Student: The target is dUTP diphosphatase from Florenciella sp. virus SA2: MAYLVHRETVTTDYTLYLSVQNCSADLQGLYRANSLKHNESIINDHFPDSGFDVFVPKEQMMIPGQVNKVDLFIKCEMVHHVNSENIPNGFCLYPRSSISKTKFRLANNVGIIDSGYRGNLGAMFDVVYSSDEVKCEKHQRLVQICVPTLAPFKVVIVDSDSELSTTRRGSGGFGSTGSGGMNN

The starting design is a 90-residue minibinder: GKKLKLKAVDIGFYPGSEKERSNSIELIEFEAPSLEEFLEELKKEVKEYIKDEKDLKKAFKKVDELDENNPLIQITADGYSMQVLLEVEE

Here is the predicted structure of the unmutated complex.
Amino acid sequence: MAYLVHRETVTTDYTLYLSVQNCSADLQGLYRANSLKHNESIINDHFPDSGFDVFVPKEQMMIPGQVNKVDLFIKCEMVHHVNSENIPNGFCLYPRSSISKTKFRLANNVGIIDSGYRGNLGAMFDVVYSSDEVKCEKHQRLVQICVPTLAPFKVVIVDSDSELSTTRRGSGGFGSTGSGGMNN
Amino acid sequence: GKKLKLKAVDIGFYPGSEKERSNSIELIEFEAPSLEEFLEELKKEVKEYIKDEKDLKKAFKKVDELDENNPLIQITADGYSMQVLLEVEE
């Protein structure tokens, strides 16, 4: 006989909507598993982590003396839940603390992602402490997504890129799906 | 013995829906002696949130995909989303 062991509800002021449609199947699985772990920790951990880790999607040789762009193959929308409204919000792509143990450094220190940006996320890296190329490994975690205040946020993986909103309050715009759009 | 556990995280509102449930997360854990009993209980939970018949049938098909070889699914319909993890304990 099935029985309930635990039920607990909390709220968050923010939701990260994440499209992994363009990721490989194994990477999509990693994001689904990590999003569940992330969401569970908001409820269960006294002090949940502030960021959601992003994976390097494929192996890439990184070249010293130039900026190296890593396409992350994900698209995102951060939403602030305010007074019964869902308002697109900017967010940050920060290095993880473990980056200090690598030869990689974010060239721009922090990626600021505007609230209306719906393209692939990318990260720009310098290589330090090497005159030779350095391999960035598949599924390496160098960066994380945070809200600017470091407030908690839930993560929702959407079915496809088209599920991300294009406008906050318009009659629709580029990329909108369905008639319900962003109307209040 | 072997126990099956569910971790279900109701992550609420999905973009593009008129329904507003967007700021809550609910962790729901069940124990069940069999996959069949677990899936029956999961369908009861899903039915509490998805009322449209077409959406409910779609969600139930997704529930039926859950097993030890496919232990992590996401159920989505009309602004509702739930992540489900099947765990087996020794």

Where do they meet?

Tutor: The binder's second strand pairs with the target's N-terminal strand. Its other strands face a target helix around Leu36, and a long binder loop reaches target Tyr17 and the stretch from Lys154 to Glu163. All structures and binding outcomes here are computed, not measured.

Student: Take I11V+Y14H+A32L. In the long loop, Ile11 touches target Asn39, Lys154 and Val156, and Tyr14 meets Val156, Val158, Asp159 and Glu163. Strand residue Ala32 touches target Ala2. Gain, loss, or wash?

Tutor: A predicted loss, so the starting design remains the parent sequence. Leu32 keeps target Ala2, but Val11 loses Asn39, and His14 gives up Val156 and Asp159 while hydrogen bonding to Glu163. The smaller loop residues may cover the surface less well.

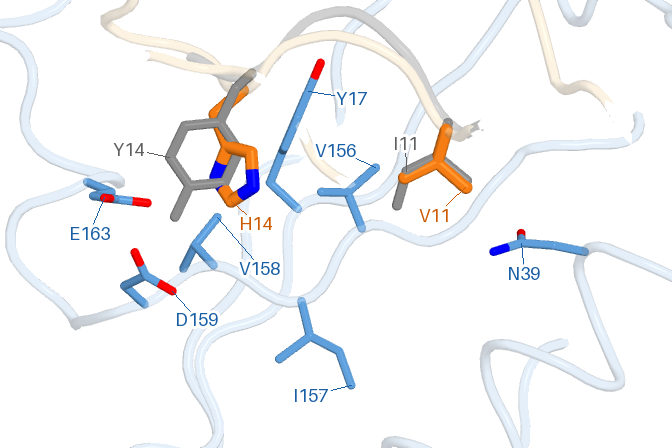
Y14H and I11V near target Asn39, Val156 and Glu163, with old side chains gray, new ones orange and target residues blue. Only one of the repeated predictions is pictured each time, with dashes for its possible hydrogen bonds; only those that persist from model to model count as bonds in the text.

Student: What is your verdict on E20S+S24Q+L27H+E37I? Glu20 grazes target Asn86, Ser24 bonds to target Lys154, Leu27 rests against target His6 and Ile43, and Glu37 bonds to target Met1.

Tutor: Unfavorable; predicted binding goes down. Gln24 trades target Lys154 for Thr9 and Thr11, His27 trades His6 for Glu40, and Ile37 touches Met1 without a hydrogen bond. Polar histidine may suit the target's Ile43 less well than leucine.

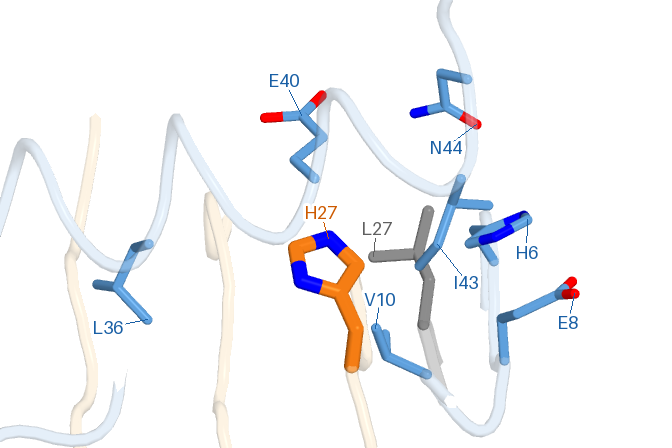
L27H beside target His6, Glu40 and Ile43.

Student: Does E26D+E29D+Q83H improve predicted binding? On the binder's sheet, Glu26 forms a salt bridge with target Arg7, Glu29 pairs with target Val5 and His6, and Gln83 hydrogen bonds to target Ser35 and Asn39.

Tutor: No, it is predicted to bind far worse. Asp29 keeps the backbone pairing, but Asp26 reaches only target Thr9, and His83 only Leu36. Aspartate is probably too short for the Arg7 bridge.

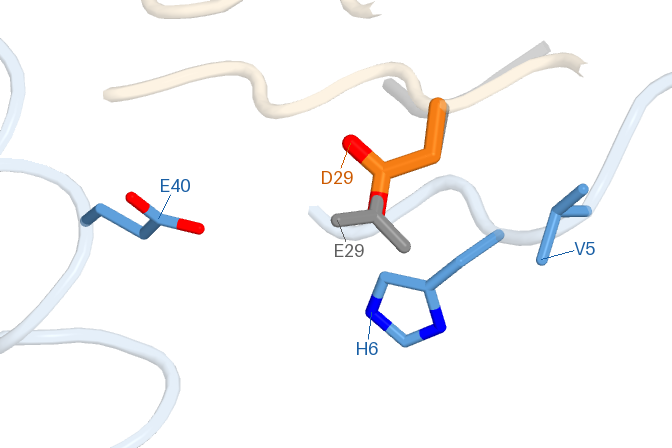
E29D beside target Val5, His6 and Glu40.

Student: In V9A+S22L+I28D+P33D, the original Val9 skims the target helix, while Ser22, Ile28 and Pro33 contact target Lys154, Arg7 and Met1, respectively. Gain, loss, or wash?

Tutor: A large predicted loss. The binder cannot be placed reliably, so contacts offer no explanation. Aspartate generally favors strands less than isoleucine does, which might matter at position 28.

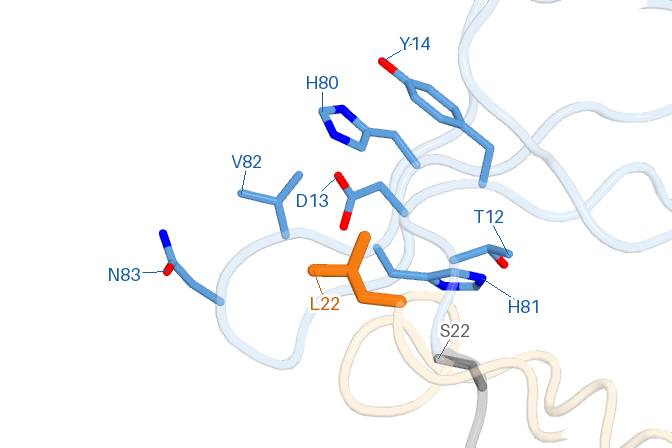
S22L, with the variant overlaid on the parent's pose, near target Thr12 and His81.

Student: Your verdict on R21K+E41H+E45D? Loop residue Arg21 grazes target Lys154. In the first helix, Glu41 touches target Ala2 and Glu45 forms a salt bridge with target Arg7.

Tutor: Unfavorable; modelled binding drops. Lys21 meets target Ser84 and His41 keeps Ala2, but Asp45 has no lasting contact. Shortening that acid plausibly puts Arg7 out of reach.

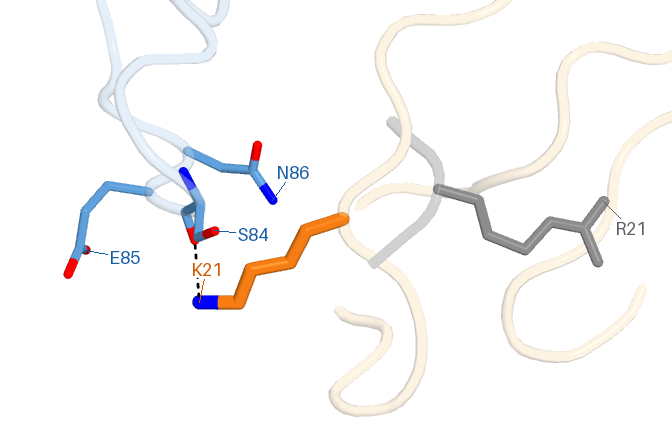
R21K near target Ser84, Glu85 and Asn86.

Student: Does I28D+E29D+Q74G help? Ile28 leans on target Arg7, Glu29 pairs with the target strand, and Gln74, in the third strand, hydrogen bonds to target Arg32 and the Ile157 backbone.

Tutor: No, computed binding is much worse. Asp28 gains a salt bridge to target Arg7, but binder Glu45 loses its own, and Gly74 makes neither hydrogen bond. The new bridge seems merely to replace an old one.

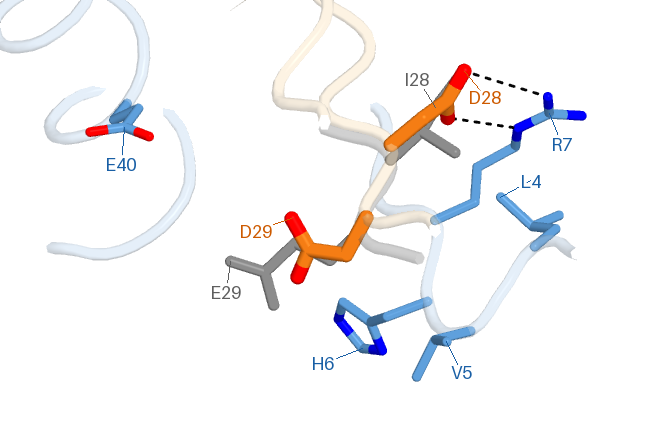
E29D and I28D along target Leu4, Val5, His6 and Arg7.

Student: Quick check on K7L+E26H+E29V+Q74Y. Lys7 and Glu26 form salt bridges with target Glu40 and Arg7, Glu29 sits near that same Glu40, and Gln74 bonds to target Arg32 and Ile157. Gain, loss, or wash?

Tutor: A loss, by prediction. Leu7 touches target Leu36, His26 bonds to Thr9, and Tyr74 only rests on Arg32. Val29 removes a like-charge pairing and salt bridges appear elsewhere, apparently without repaying the lost polar contacts.

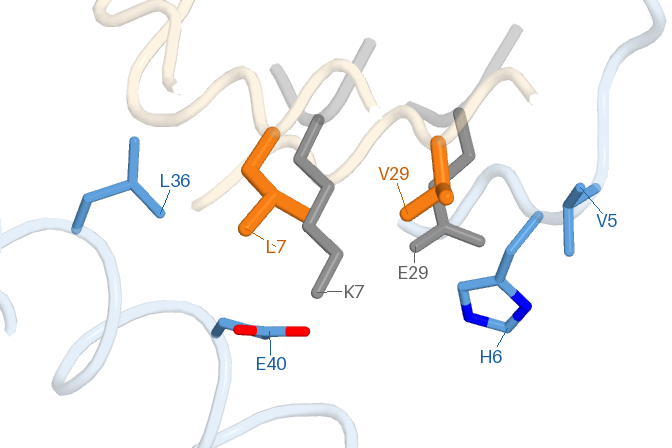
E29V and K7L near target His6, Leu36 and Glu40.

Student: How would you judge F13T+P15Y+E26I? Loop residues Phe13 and Pro15 contact target Tyr17, and Glu26 holds target Arg7.

Tutor: Unfavorable; expected binding falls. Tyr15 adds target Val158, Asp159 and Glu163, but Thr13 disengages, Ile26 loses the bridge, and binder Ile11 leaves target Lys154 and Val156. Those losses may outweigh the added ring.

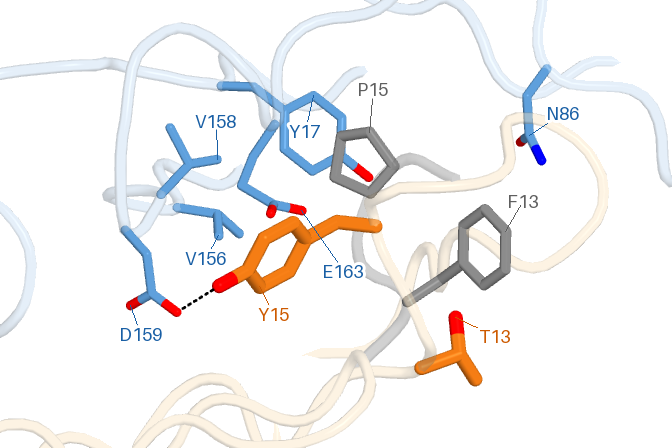
P15Y and F13T near target Tyr17, Val158 and Asp159.

Student: Is Y14K+N23L+S24T+V63I predicted to bind better? Tyr14 covers target Val156 and Val158, Asn23 touches target Thr11 and His81, and Ser24 bonds to target Lys154. Val63, in the second helix, has no regular partner.

Tutor: No, it is predicted to bind worse. Lys14 makes no stable contact, Leu23 loses target Thr11, and Thr24 trades Lys154 for Thr9. Flexible, charged lysine is probably a poor replacement for a ring lying on valines.

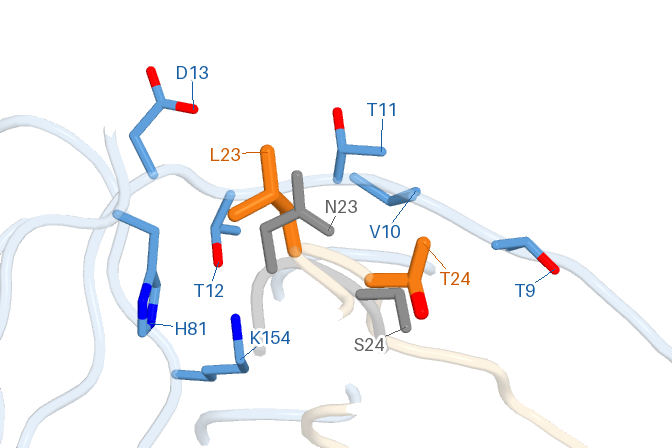
N23L and S24T near target Thr9, His81 and Lys154.

Student: Consider L27I+A32Y+Q83R. Leu27 touches target His6 and Ile43, Ala32 touches target Ala2, and Gln83 meets target Ser35, Leu36 and Asn39. Gain, loss, or wash?

Tutor: A large computed loss, with no dependable binding arrangement. Added bulk or altered branching could disturb the fit, but the cause is unresolved.

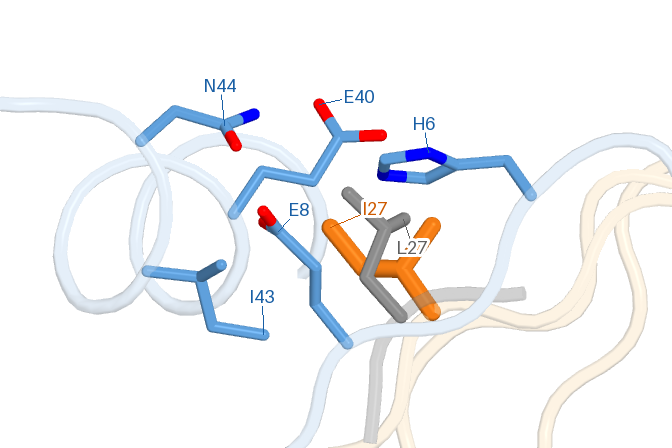
L27I near target His6, Glu8 and Ile43.

Student: Your verdict on E18P+S22V+Q83D? Loop residue Glu18 has no consistent contact, Ser22 makes a backbone hydrogen bond to target Lys154, and Gln83 bonds to the target helix.

Tutor: Unfavorable; predicted binding weakens. Pro18 gains a backbone bond to target Asn86, Val22 keeps Lys154, and Asp83 touches only Leu36. A charge against that leucine may be costly.

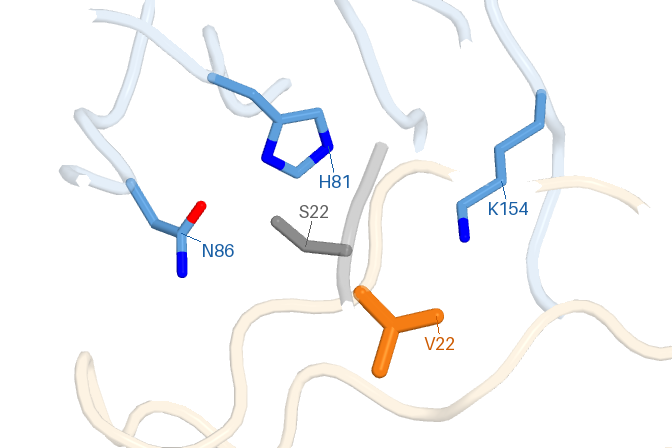
S22V near target His81, Asn86 and Lys154.

Student: Is E26A+L27Y+E29Y+L72Y expected to strengthen binding? Glu26, Leu27 and Glu29 line the target strand from Val5 to Thr9, and Leu72 lies against target Arg32 and Ala33.

Tutor: No, the prediction is far worse, and no trustworthy complex emerges. Alanine cannot form the bridge to target Arg7, and three tyrosines might crowd the interface.

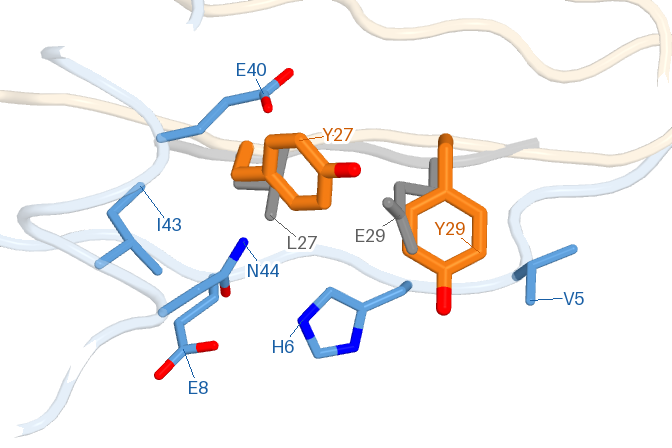
L27Y and E29Y near target His6, Glu40 and Ile43.

Student: With E26H+F30E+Q74N, the old partners are target Arg7 for Glu26, Leu4 for Phe30, and Arg32 and Ile157 for Gln74. Gain, loss, or wash?

Tutor: A large modelled loss. The placement is too uncertain to read contacts, though putting a charge where phenylalanine meets leucine is one plausible cost.

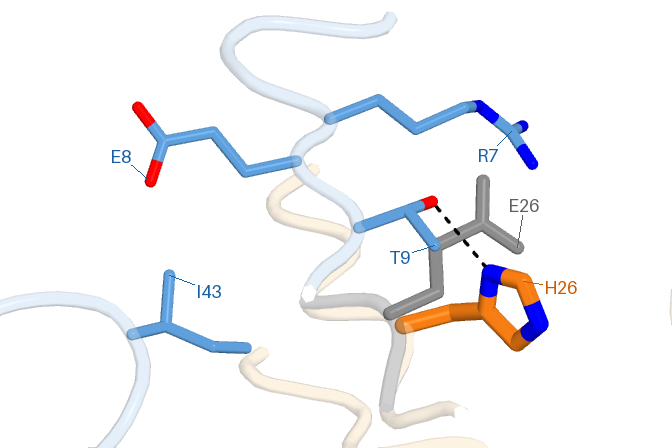
E26H beside target Arg7 and Thr9.

Student: What verdict does E29A+E37N+E45D get? Glu29 pairs with target Val5 and His6, while helix residues Glu37 and Glu45 hold target Met1 and Arg7.

Tutor: Very unfavorable; predicted binding falls sharply. Ala29 preserves the pairing, but Asn37 only brushes target Met1 and Asp45 loses its bridge. The helix seems to need longer side chains to reach across.

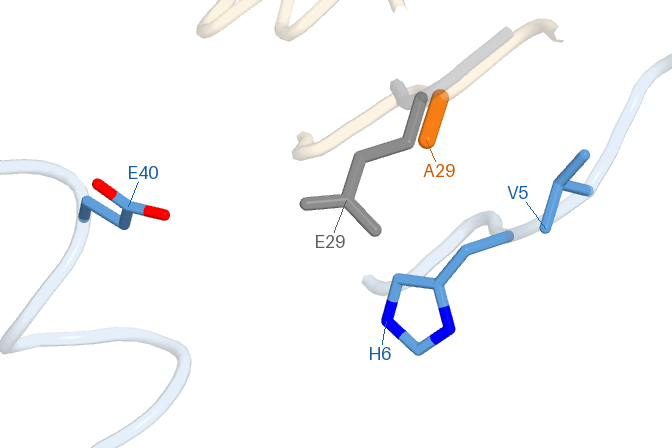
E29A beside target Val5, His6 and Glu40.

Student: Does E20K+I25L+E29K+P33D help? Glu20 grazes target Asn86, Ile25 sits against target Ile42, Ile43 and Lys154, Glu29 lies near target Glu40, and Pro33 touches target Met1.

Tutor: No, predicted binding stays about the same, and the parent sequence is kept. Leu25 adds packing with target Val10 and Asn39, Lys29 forms a salt bridge with Glu40, and Asp33 hydrogen bonds to Met1. These contacts don't explain the flat result.

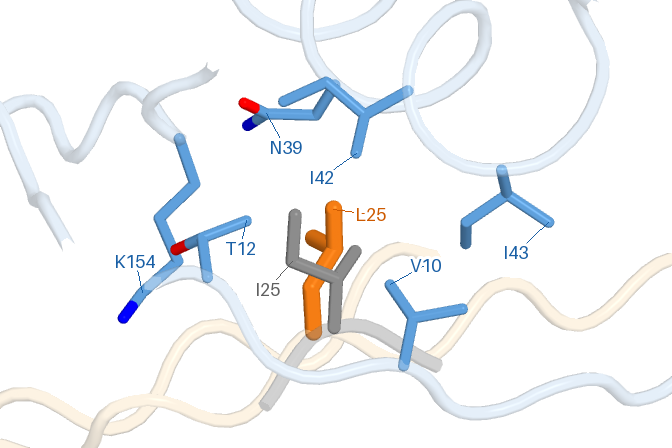
I25L among target Val10, Asn39, Ile42 and Ile43.

Student: Quick check on K7Y+E26Y+E31I. Lys7 and Glu26 pair with the charges of target Glu40 and Arg7, and Glu31 hydrogen bonds to target Tyr3. Gain, loss, or wash?

Tutor: A large predicted loss. Tyr7 hydrogen bonds to target Glu40 and Tyr26 touches Thr9, but both salt bridges vanish. Ile31 keeps its backbone pairing without the side-chain bond. Packing apparently cannot replace those polar links.

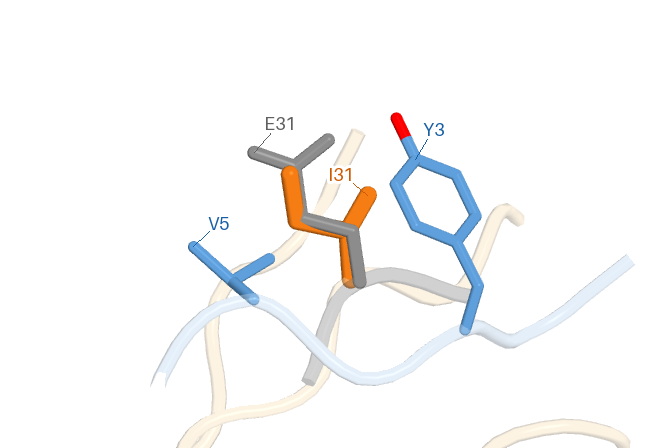
E31I beside target Tyr3 and Val5.

Student: Your verdict on I11T+E18L+Q83M? Ile11 contacts target Asn39, Lys154 and Val156, Glu18 lacks a regular partner, and Gln83 bonds to target Ser35 and Asn39 beside Leu36.

Tutor: Favorable; predicted binding goes up, and this variant becomes the parent sequence. Thr11 keeps target Lys154 and Val156. Leu18 reaches target Pro88 and Ser165, with a backbone bond to Asn86. Met83 gives up the hydrogen bonds and lies against target Arg32 and Leu36. New nonpolar contact may explain the gain, though no substitution is tested alone.

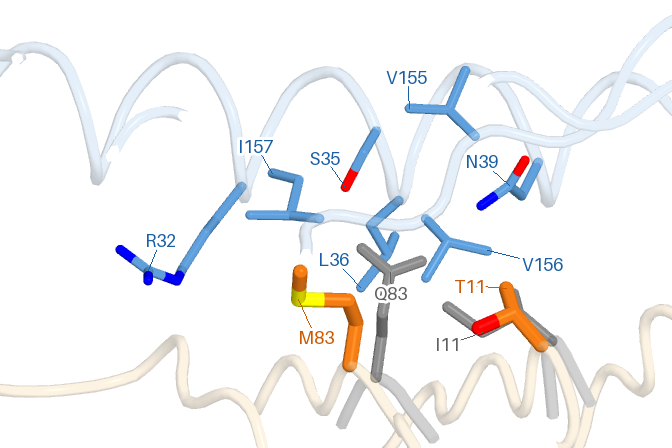
I11T and Q83M near target Arg32, Leu36 and Val156.

Student: Does G16P+I25L+A32G+P33D improve on that parent? Loop residue Gly16 has no lasting contact, Ile25 now touches target Val10, Asn39, Ile42, Ile43 and Lys154, and Ala32 and Pro33 touch target Ala2 and Met1.

Tutor: Yes, computed binding rises, and these substitutions are carried forward. Leu25 keeps the same partners, Gly32 makes only faint contact, and Asp33 hydrogen bonds to the target's Met1 backbone. Pro16 has no steady partner but may stiffen the loop. I25L and P33D also occur in the earlier neutral variant, so their value may depend on context.

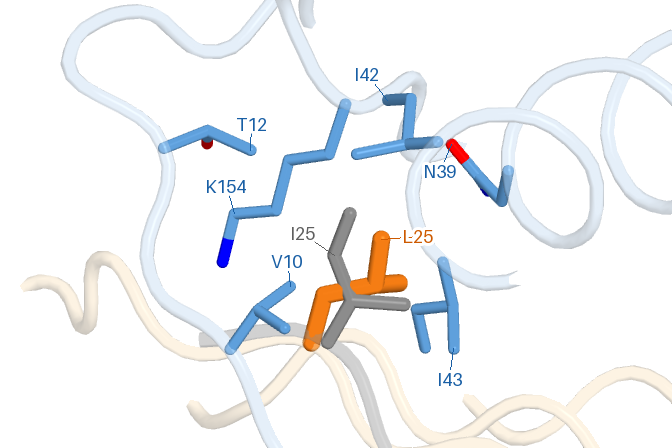
I25L surrounded by target Val10, Ile42, Ile43 and Lys154.

Student: Which design is best overall?

Tutor: The one carrying I11T+G16P+E18L+I25L+A32G+P33D+Q83M, with a confidently modelled interface and far better predicted binding than the start: GKKLKLKAVDTGFYPPSLKERSNSLELIEFEGDSLEEFLEELKKEVKEYIKDEKDLKKAFKKVDELDENNPLIQITADGYSMMVLLEVEE

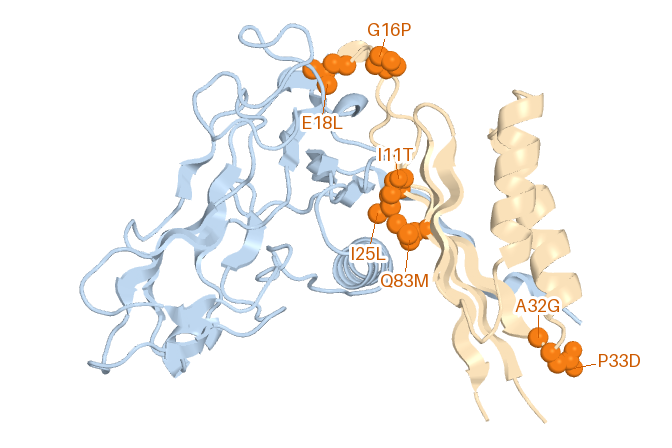
The final complex, with the target pale blue, the binder pale orange and side chains that differ from the start as orange spheres.

Student: What does this target want from a binder?

Tutor: The substitutions come in groups, so each preference is an inference. The predictions favor a binder strand paired along the target's N-terminal backbone, with aliphatic residues at 25 and 27 against target Ile43 and phenylalanine at 30 against Leu4. Binder position 29 keeps its pairing with several different side chains.

Around that strand, they favor long polar side chains: Glu26 and Glu45 for target Arg7, Lys7 for target Glu40, Glu37 for target Met1, and Gln74 for target Arg32 and Ile157. They also favor an aromatic Tyr14 over target Val156 and Val158, and nonpolar Leu18 and Met83 against target Pro88 and Leu36.

The predictions disfavor variants that shorten the acids facing target Arg7, trade salt bridges for bulk, replace binder Tyr14, Leu27 or Gln74, or put a charge at binder position 83.